# Designing a minibinder against a DUF3806 domain-containing protein

Our target is a DUF3806 domain-containing protein from Marinagarivorans.

Target sequence: MLKTILPLSALLLALYTTDSHADETNNDVTLSELSWIDKKYFEKQRQVVDNLGRENFGTRLRHNKMDIALLQRILDGQHVTIYEVDKHRAIGIAFGDIYVAEKGWQWREYKDKQGRSHGVCLPKTEHCVFPISMFTRRLRVTTEHDVERVYQKGLDLMSGVGPKLPYSVPEEPEKPQKDYGKKRTIIVPYL

Starting minibinder: MDIADLSDEELLERKFATSKAISAYKRRHGNPDPDKDPEFGSLIELHRRYLAEIDRAMEEAARR

In silico complex, binder last:
């Protein structure tokens, strides 16, 4: 809804001035579990996408990376018009499920000062993508859609910001990441 | 009758039933323009109203 479209500011704050203080002032994001009505709505919307696949192609929603092809077929065949905003949300929910299945990210309610939205977030972090708005905004533009490319962009946005692995991650003591600033304008959603 | 008085389950049921009615209408009439087809426009608007109430219910659940 509101446009903390980017988890970017949280990342920059974490690297920048955070010296240690839990009671800080930061402009906090609250992540919580989806409510029961959110879960029911998502469940029914997944059924909508499954029905679209079955009715038009004899294909089931699989809730994993194979669904990229299904979503692409639904969009290419114009089985959802631009007036069917709620079905755009259904597409976005099915799209977000792919990140959950492939990467272990989690659907969360994401709240900040601008409002709330549904994000798919890296575990133990406040870094999220917002698959529903990624699609609903694009579907209103009538440009050609490339689901695989949008999926990859979400992976790219989240690369390098996950929690440290339990094993020693290759550190780069000689390569300070001061190049962050050079990509500051790029950290805006990649298009 | 009043959308605001529906339980969350009833609200979901009616919203998705309206979505099915929209799909059935499209199968019979193609993809009509809701600005030029008042019957279709009314279905789209009713659906939008149910969706707005679902969004409100989700927002209220989040405030708890």
């Amino acid at each position: 809804m509101l446009k903390t479209i980017l988890p970017l500011s949280a990342l920059l704050l974490a690297l920048y001035t955070t010296d240690s203080h839990a009671d800080e002032t930061n402009n906090d994001v609250t992540l919580s579990e989806l409510s029961w009505i959110d879960k029911k709505y998502f469940e029914k919307q997944r059924q909508v996408v499954d029905n679209l696949g079955r009715e038009n192609f004899g294909t089931r929603l699989r809730h994993n990376k194979m669904d990229i092809a299904l979503l692409q077929r639904i969009l290419d065949g114009q089985h959802v018009t631009i007036y069917e905003v709620d079905k755009h949300r259904a597409i976005g929910i099915a799209f977000g499920d792919i990140y959950v299945a492939e990467k272990g990210w989690q659907w969360r309610e994401y709240k900040d000062k601008q409002g709330r939205s549904h994000g798919v977030c890296l575990p133990k972090t406040e870094h999220c993508v917002f698959p529903i708005s990624m699609f609903t905004r694009r579907l209103r533009v009538t440009t050609e859609h490339d689901v695989e490319r949008v999926y990859q962009k979400g992976l790219d946005l989240m690369s390098g910001v996950g929690p440290k692995l339990p094993y020693s991650v290759p550190e780069e003591p000689e390569k300070p990441q001061k190049d962050y600033g050079k990509k500051r304008t790029i950290i805006v959603p990649y298009l | 009758m009043d959308i605001a008085d529906l339980s969350d389950e009833e609200l979901l049921e009616r919203k998705f039933a309206t979505s099915k009615a929209i799909s059935a209408y499209k199968r019979r009439h193609g993809n009509p323009d809701p600005d030029k087809d008042p019957e279709f426009g009314s279905l789209i608007e009713l659906h939008r109203r149910y969706l707005a109430e679902i969004d409100r219910a989700m927002e209220e659940a989040a405030r708890r």

Every structure and binding outcome here comes from a computer prediction, and none from a measurement.

## 1. K20→Q

We begin with K20→Q, in the binder's first helix. Upon this mutation, the complex is predicted to form about as readily as before. Neither lysine nor glutamine makes a lasting contact with the target, so the charge we remove seems to matter little. The starting design remains the incumbent, the best design so far.

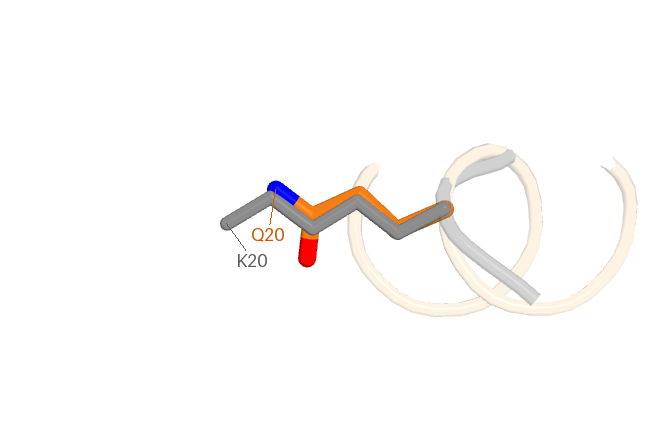
K20→Q, with no target residue near enough to draw; in the close-ups, the old side chain is gray, the new one orange and target residues blue. Dashes in these pictures mark polar contacts in a single prediction; the text follows the consensus of the predictions, so the two can differ.

## 2. R63→V

Now we go to the end of the second helix, with R63→V. Computationally, this binder compares very unfavorably with the incumbent, which we keep. Both arginine and valine only graze the target's K111, so the local contacts don't explain the loss, although the binder does shift on the target. Valine branches close to the backbone and is a poor helix former, so it may unsettle this end of the helix.

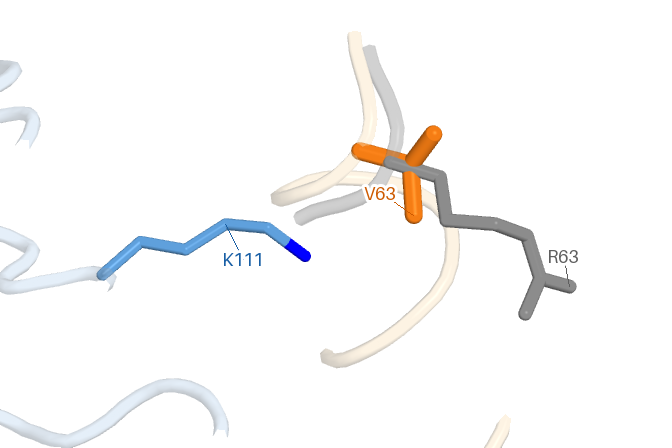
R63→V beside target K111, with the old binder superimposed on the new pose.

## 3. F16→T

The F16→T variant, back in the first helix, looks in the prediction like a much worse binder than the incumbent. Consider what the phenylalanine does: its ring lies against Y41, K44, Q45 and V48, along a target helix. With threonine, the model cannot place the binder reliably. A short, partly polar side chain presumably leaves much of that surface uncovered. We keep F16.

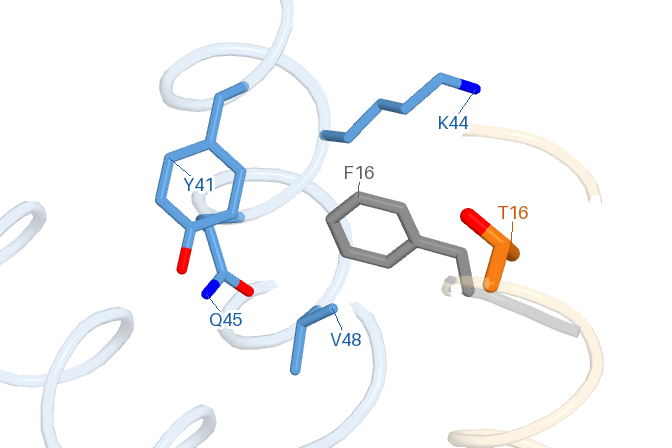
F16→T placed in the earlier design's pose, with target Y41, K44, Q45 and V48.

## 4. P34→L

P34→L changes the loop between the binder's helices, and this variant's predicted binding parallels the incumbent's. Neither proline nor leucine holds a steady contact with the target. Elsewhere, the binder's E9 settles against the target's W36, without noticeable benefit. The loop apparently tolerates losing proline's rigidity, but we don't carry the mutation forward.

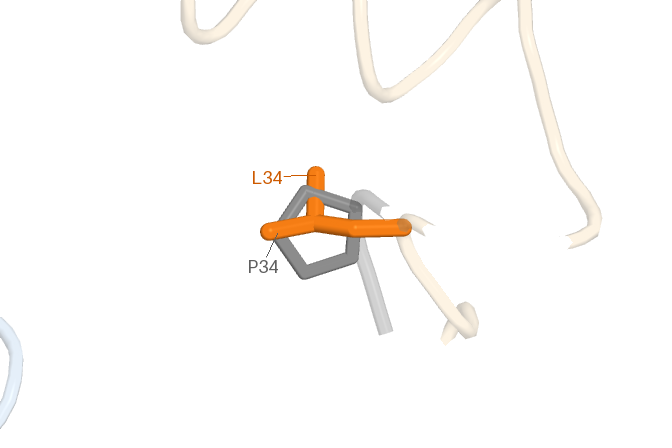
P34→L, with the old binder superimposed on the new pose and no target residue within drawing range.

## 5. F16→Y

With F16→Y, the modelled binder appears to hold the target far less tightly. All we add is a hydroxyl group, yet the binder adopts a different pose. The ring leaves the target's Y41, K44, Q45 and V48 and merely brushes its L165. Perhaps the original site has no room for the hydroxyl, or no hydrogen-bond partner for it. Being aromatic is evidently not enough, and the incumbent stands.

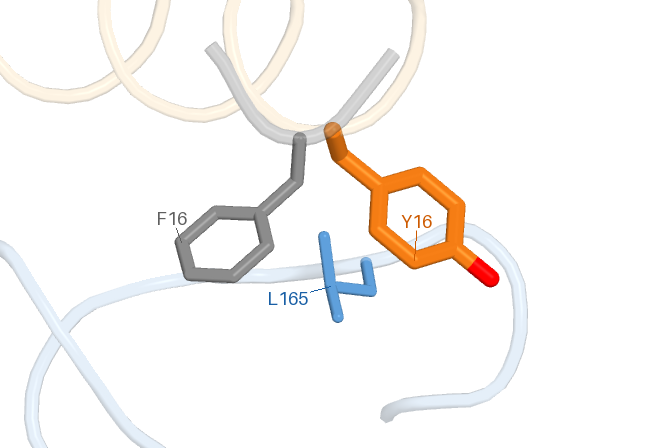
F16→Y near target L165, with the old binder superimposed on the new pose.

## 6. F16→N

The F16→N mutant is expected to bind much less avidly than the incumbent. We trade the ring that covers the target's Y41, K44, Q45 and V48 for a small amide, and no dependable binding arrangement emerges. Put this beside threonine and tyrosine: each adds polarity, and each changes the shape. The likely lesson is that this site prefers a nonpolar group of phenylalanine's size, so F16 stays.

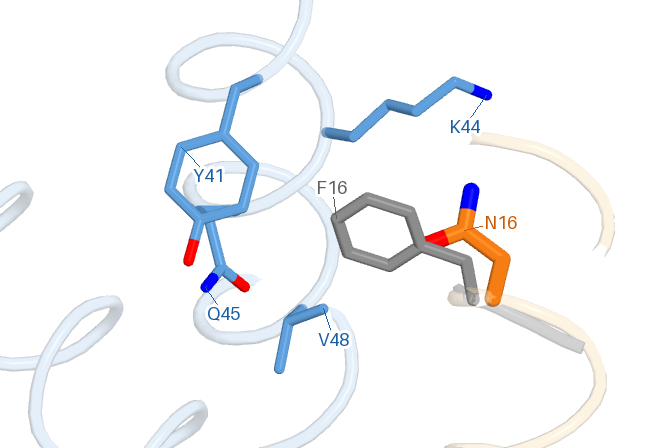
F16→N placed in the earlier design's pose, among target Y41, K44, Q45 and V48.

## 7. L12→H

Move one helical turn back, to L12→H. Upon this mutation, the complex is predicted to form far less readily. The binder's leucine nestles against the target's K40, Y41 and K44; with histidine, the binder's position becomes uncertain. Remember that a lysine has a long hydrocarbon stem below its charged tip. Those stems and the tyrosine ring can offer a greasy surface, which probably suits leucine better than a polar ring. We retain L12.

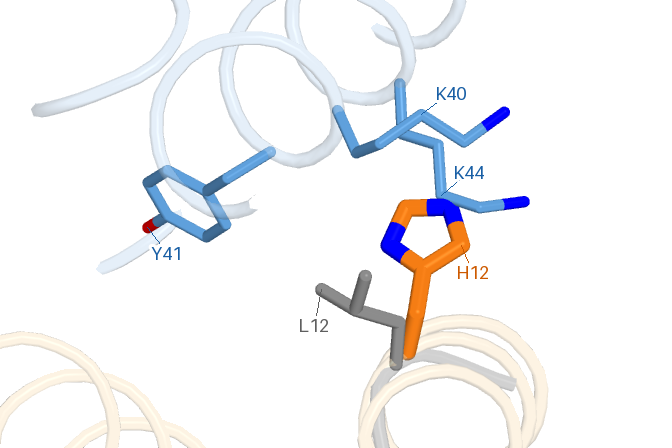
L12→H placed in the earlier design's pose, with target K40, Y41 and K44.

## 8. E9→R

E9→R reverses a charge early in the first helix. Computationally, the binder carrying it falls far behind the incumbent. The glutamate only skims the target's W36, yet with arginine the model finds no convincing way to dock the binder. So light a contact hardly explains this. Repulsion from the target's nearby K40 is one possibility, and a disturbed charge balance within the binder is another. We keep E9.

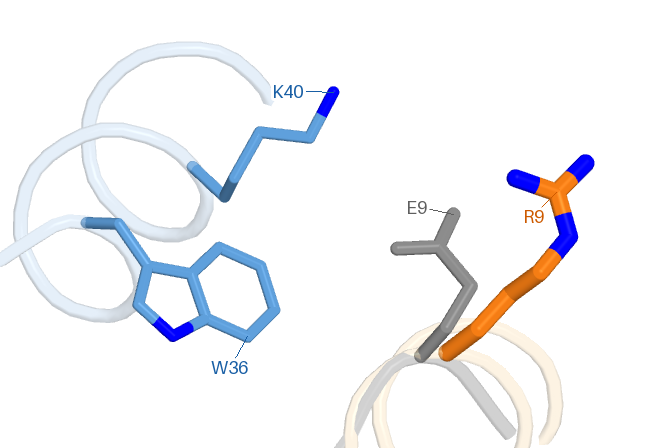
E9→R placed in the earlier design's pose, near target W36 and K40.

## 9. A57→R

The A57→R variant, in the second helix, looks like a better binder than the incumbent in the prediction. Alanine scarcely reaches the target's I37, whereas arginine rests against it. Why would a charged residue suit an isoleucine? Plausibly, arginine's hydrocarbon stem covers the nonpolar side chain while its charged end stays in water. This variant becomes the incumbent, and we build on R57 from here.

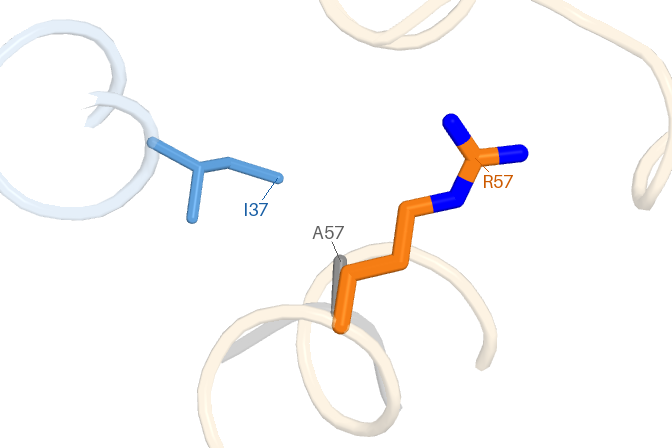
A57→R beside target I37, with the old binder superimposed on the new pose.

## 10. M58→N

Next door is M58→N, and this variant's predicted binding underperforms the incumbent's by a wide margin. Methionine fits against the target's I37, D38 and Y41, while asparagine leaves the model unsure where the binder belongs. Notice that the target's Y41 also meets the binder's L12 and F16, so both of our helices converge on it. A short, polar side chain probably opens a gap in that shared packing. M58 stays.

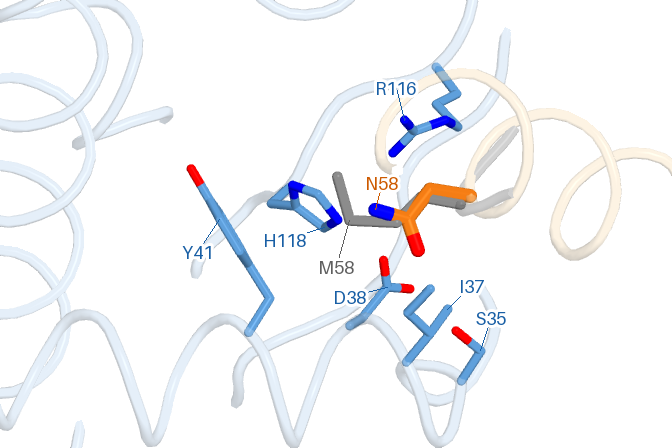
M58→N placed in the earlier design's pose, with target S35, I37, D38, Y41, R116 and H118.

## 11. A62→M

With A62→M, near the end of the second helix, the binder appears in the model to bind much less tightly. Alanine sits against E109 and R116 on the target's strands, and its backbone forms a hydrogen bond to the target's K111. Methionine reaches further, touching the target's T30, E109, Y110, K111 and R116, and the binder's E59 gains a salt bridge to K111.

But the backbone hydrogen bond is gone. A small side chain may be what lets the helix approach closely enough to make it. More contact need not mean a better design, and we keep A62.

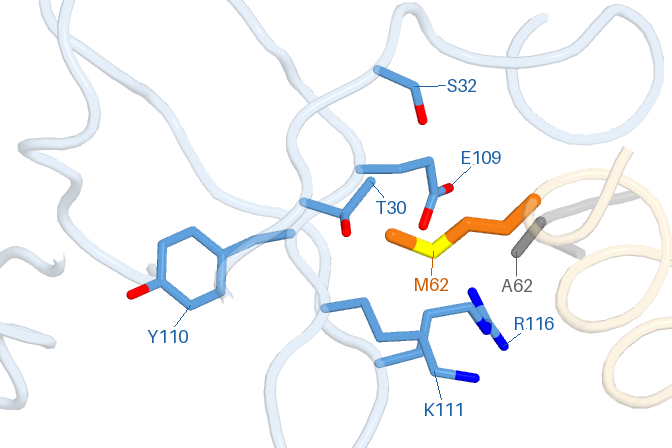
A62→M among target T30, S32, E109, Y110, K111 and R116.

## 12. R63→Q

The R63→Q mutant should, by the prediction, bind about as well as the incumbent does. Glutamine, like arginine, has only a glancing contact with the target's K111. This helps us interpret the valine variant, because the positive charge now looks dispensable. Arginine and glutamine are both long, polar and comfortable in a helix, and valine is none of these. With nothing gained, we leave R63 in place.

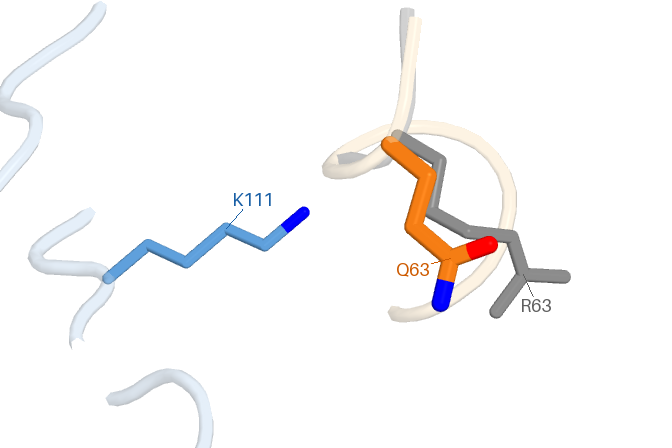
R63→Q beside target K111.

## 13. H47→N

Upon H47→N, in the binder's second helix, the complex is predicted to form more readily. Histidine simply leans against the target's D86, whereas asparagine makes a hydrogen bond to it. An amide is a natural donor to a carboxylate, and the shorter side chain may offer better geometry.

Other contacts appear as well. The binder's S19 also hydrogen-bonds to D86, its K26 lies against the target's E84, and its M58 reaches the target's H118. The benefit may therefore be spread across the interface. Our new incumbent carries N47 and R57.

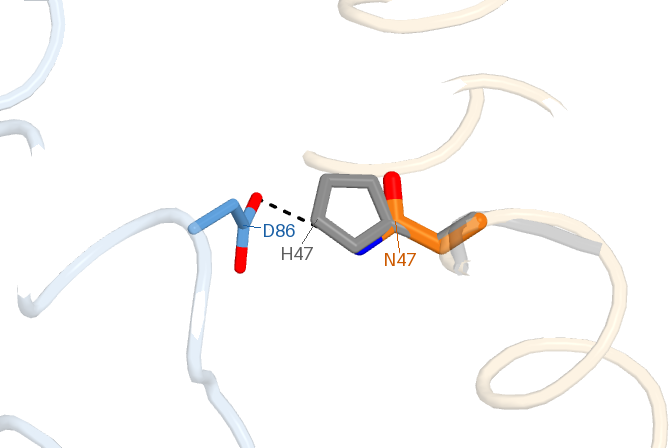
H47→N beside target D86, with the old binder superimposed on the new pose.

## 14. K15→Q

Now take K15→Q, in the first helix. Computationally, this binder compares favorably with the incumbent. Lysine lies against the target's D86 and forms a salt bridge with it. Glutamine gives up that charge pairing but hydrogen-bonds to both D86 and Q45, linking two target helices.

The binder also shifts. Its E13 gains a salt bridge to the target's K44, and its S19 a hydrogen bond to the target's K87. Our F16 leaves the target's Y41 and Q45 and picks up Q47, while our L51 loses touch with the target's R89. The gain may come from the bridging amide, from this reseating, or from both. Q15 joins N47 and R57 in the new incumbent.

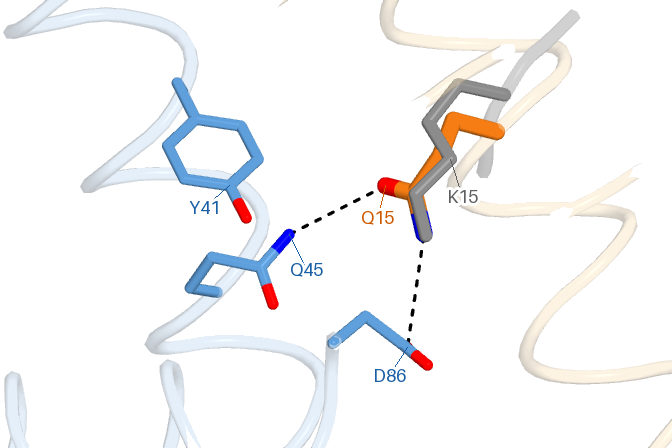
K15→Q with target Y41, Q45 and D86.

## 15. R48→Q

The R48→Q variant, in the second helix, looks like neither a better nor a worse binder in the prediction. Arginine has no persistent partner on the target, and glutamine only just reaches the target's Y83. Meanwhile, the binder's K26 loses its contact with the target's T81. These seem to be minor changes at the rim of the interface, and the incumbent is unchanged.

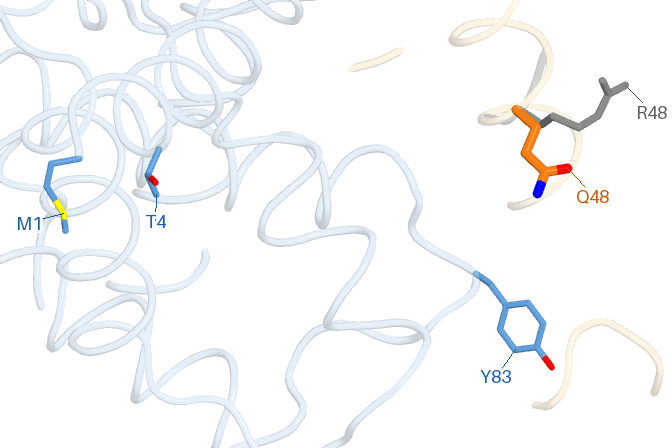
R48→Q with target M1, T4 and Y83.

## 16. L12→K

We return to the first helix for L12→K, whose predicted binding severely underperforms the incumbent's. Leucine now rests against the target's K40 and Y41; with lysine, the model settles on no trustworthy placement. A positive charge near the target's K40 and K44 may be repelled. But histidine also fares badly here, so the simpler inference is that this spot needs leucine's compact, nonpolar shape. We keep L12.

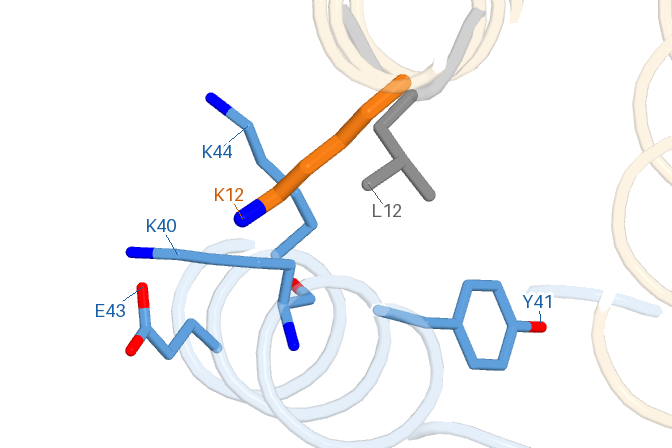
L12→K placed in the earlier design's pose, with target K40, Y41, E43 and K44.

## What this target wants from a binder

Our best design combines A57→R, H47→N and K15→Q. It is predicted to bind far better than the starting design, and its interface is modelled with confidence.

Final sequence: MDIADLSDEELLERQFATSKAISAYKRRHGNPDPDKDPEFGSLIELNRRYLAEIDRRMEEAARR

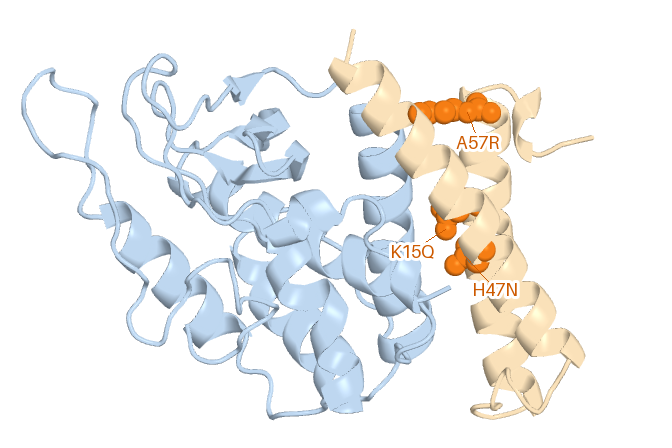
The whole final complex, with the target in pale blue, the binder in pale orange and the side chains that differ from the start as orange spheres.

So what do the predictions favor? First, nonpolar side chains along the target helix that runs through I37, Y41 and V48. In the binder, that means leucine at 12, phenylalanine at 16 and methionine at 58, supported by L51 and I54 against the target's Y41. At the edge of this patch, the long side chain of the binder's R57 covers the target's I37.

Second, they favor neutral hydrogen-bond donors around the target's D86, supplied by the binder's Q15, S19 and N47. Around these regions, the binder's E13, K26, R27, D55 and E59 form salt bridges with the target's K44, E84, E55, R89 and R116, respectively, although no variant tests those pairs directly.

Third, they favor a small residue at binder position 62, where alanine's backbone reaches the target's K111, followed by a polar, helix-friendly residue at 63. Binder positions 20, 34 and 48 tolerate the substitutions we have seen.

As for what to avoid, the predictions argue against polar replacements at binder positions 12, 16 and 58, even tyrosine for F16. They also argue against arginine at 9, the bulk of methionine at 62 and valine at 63.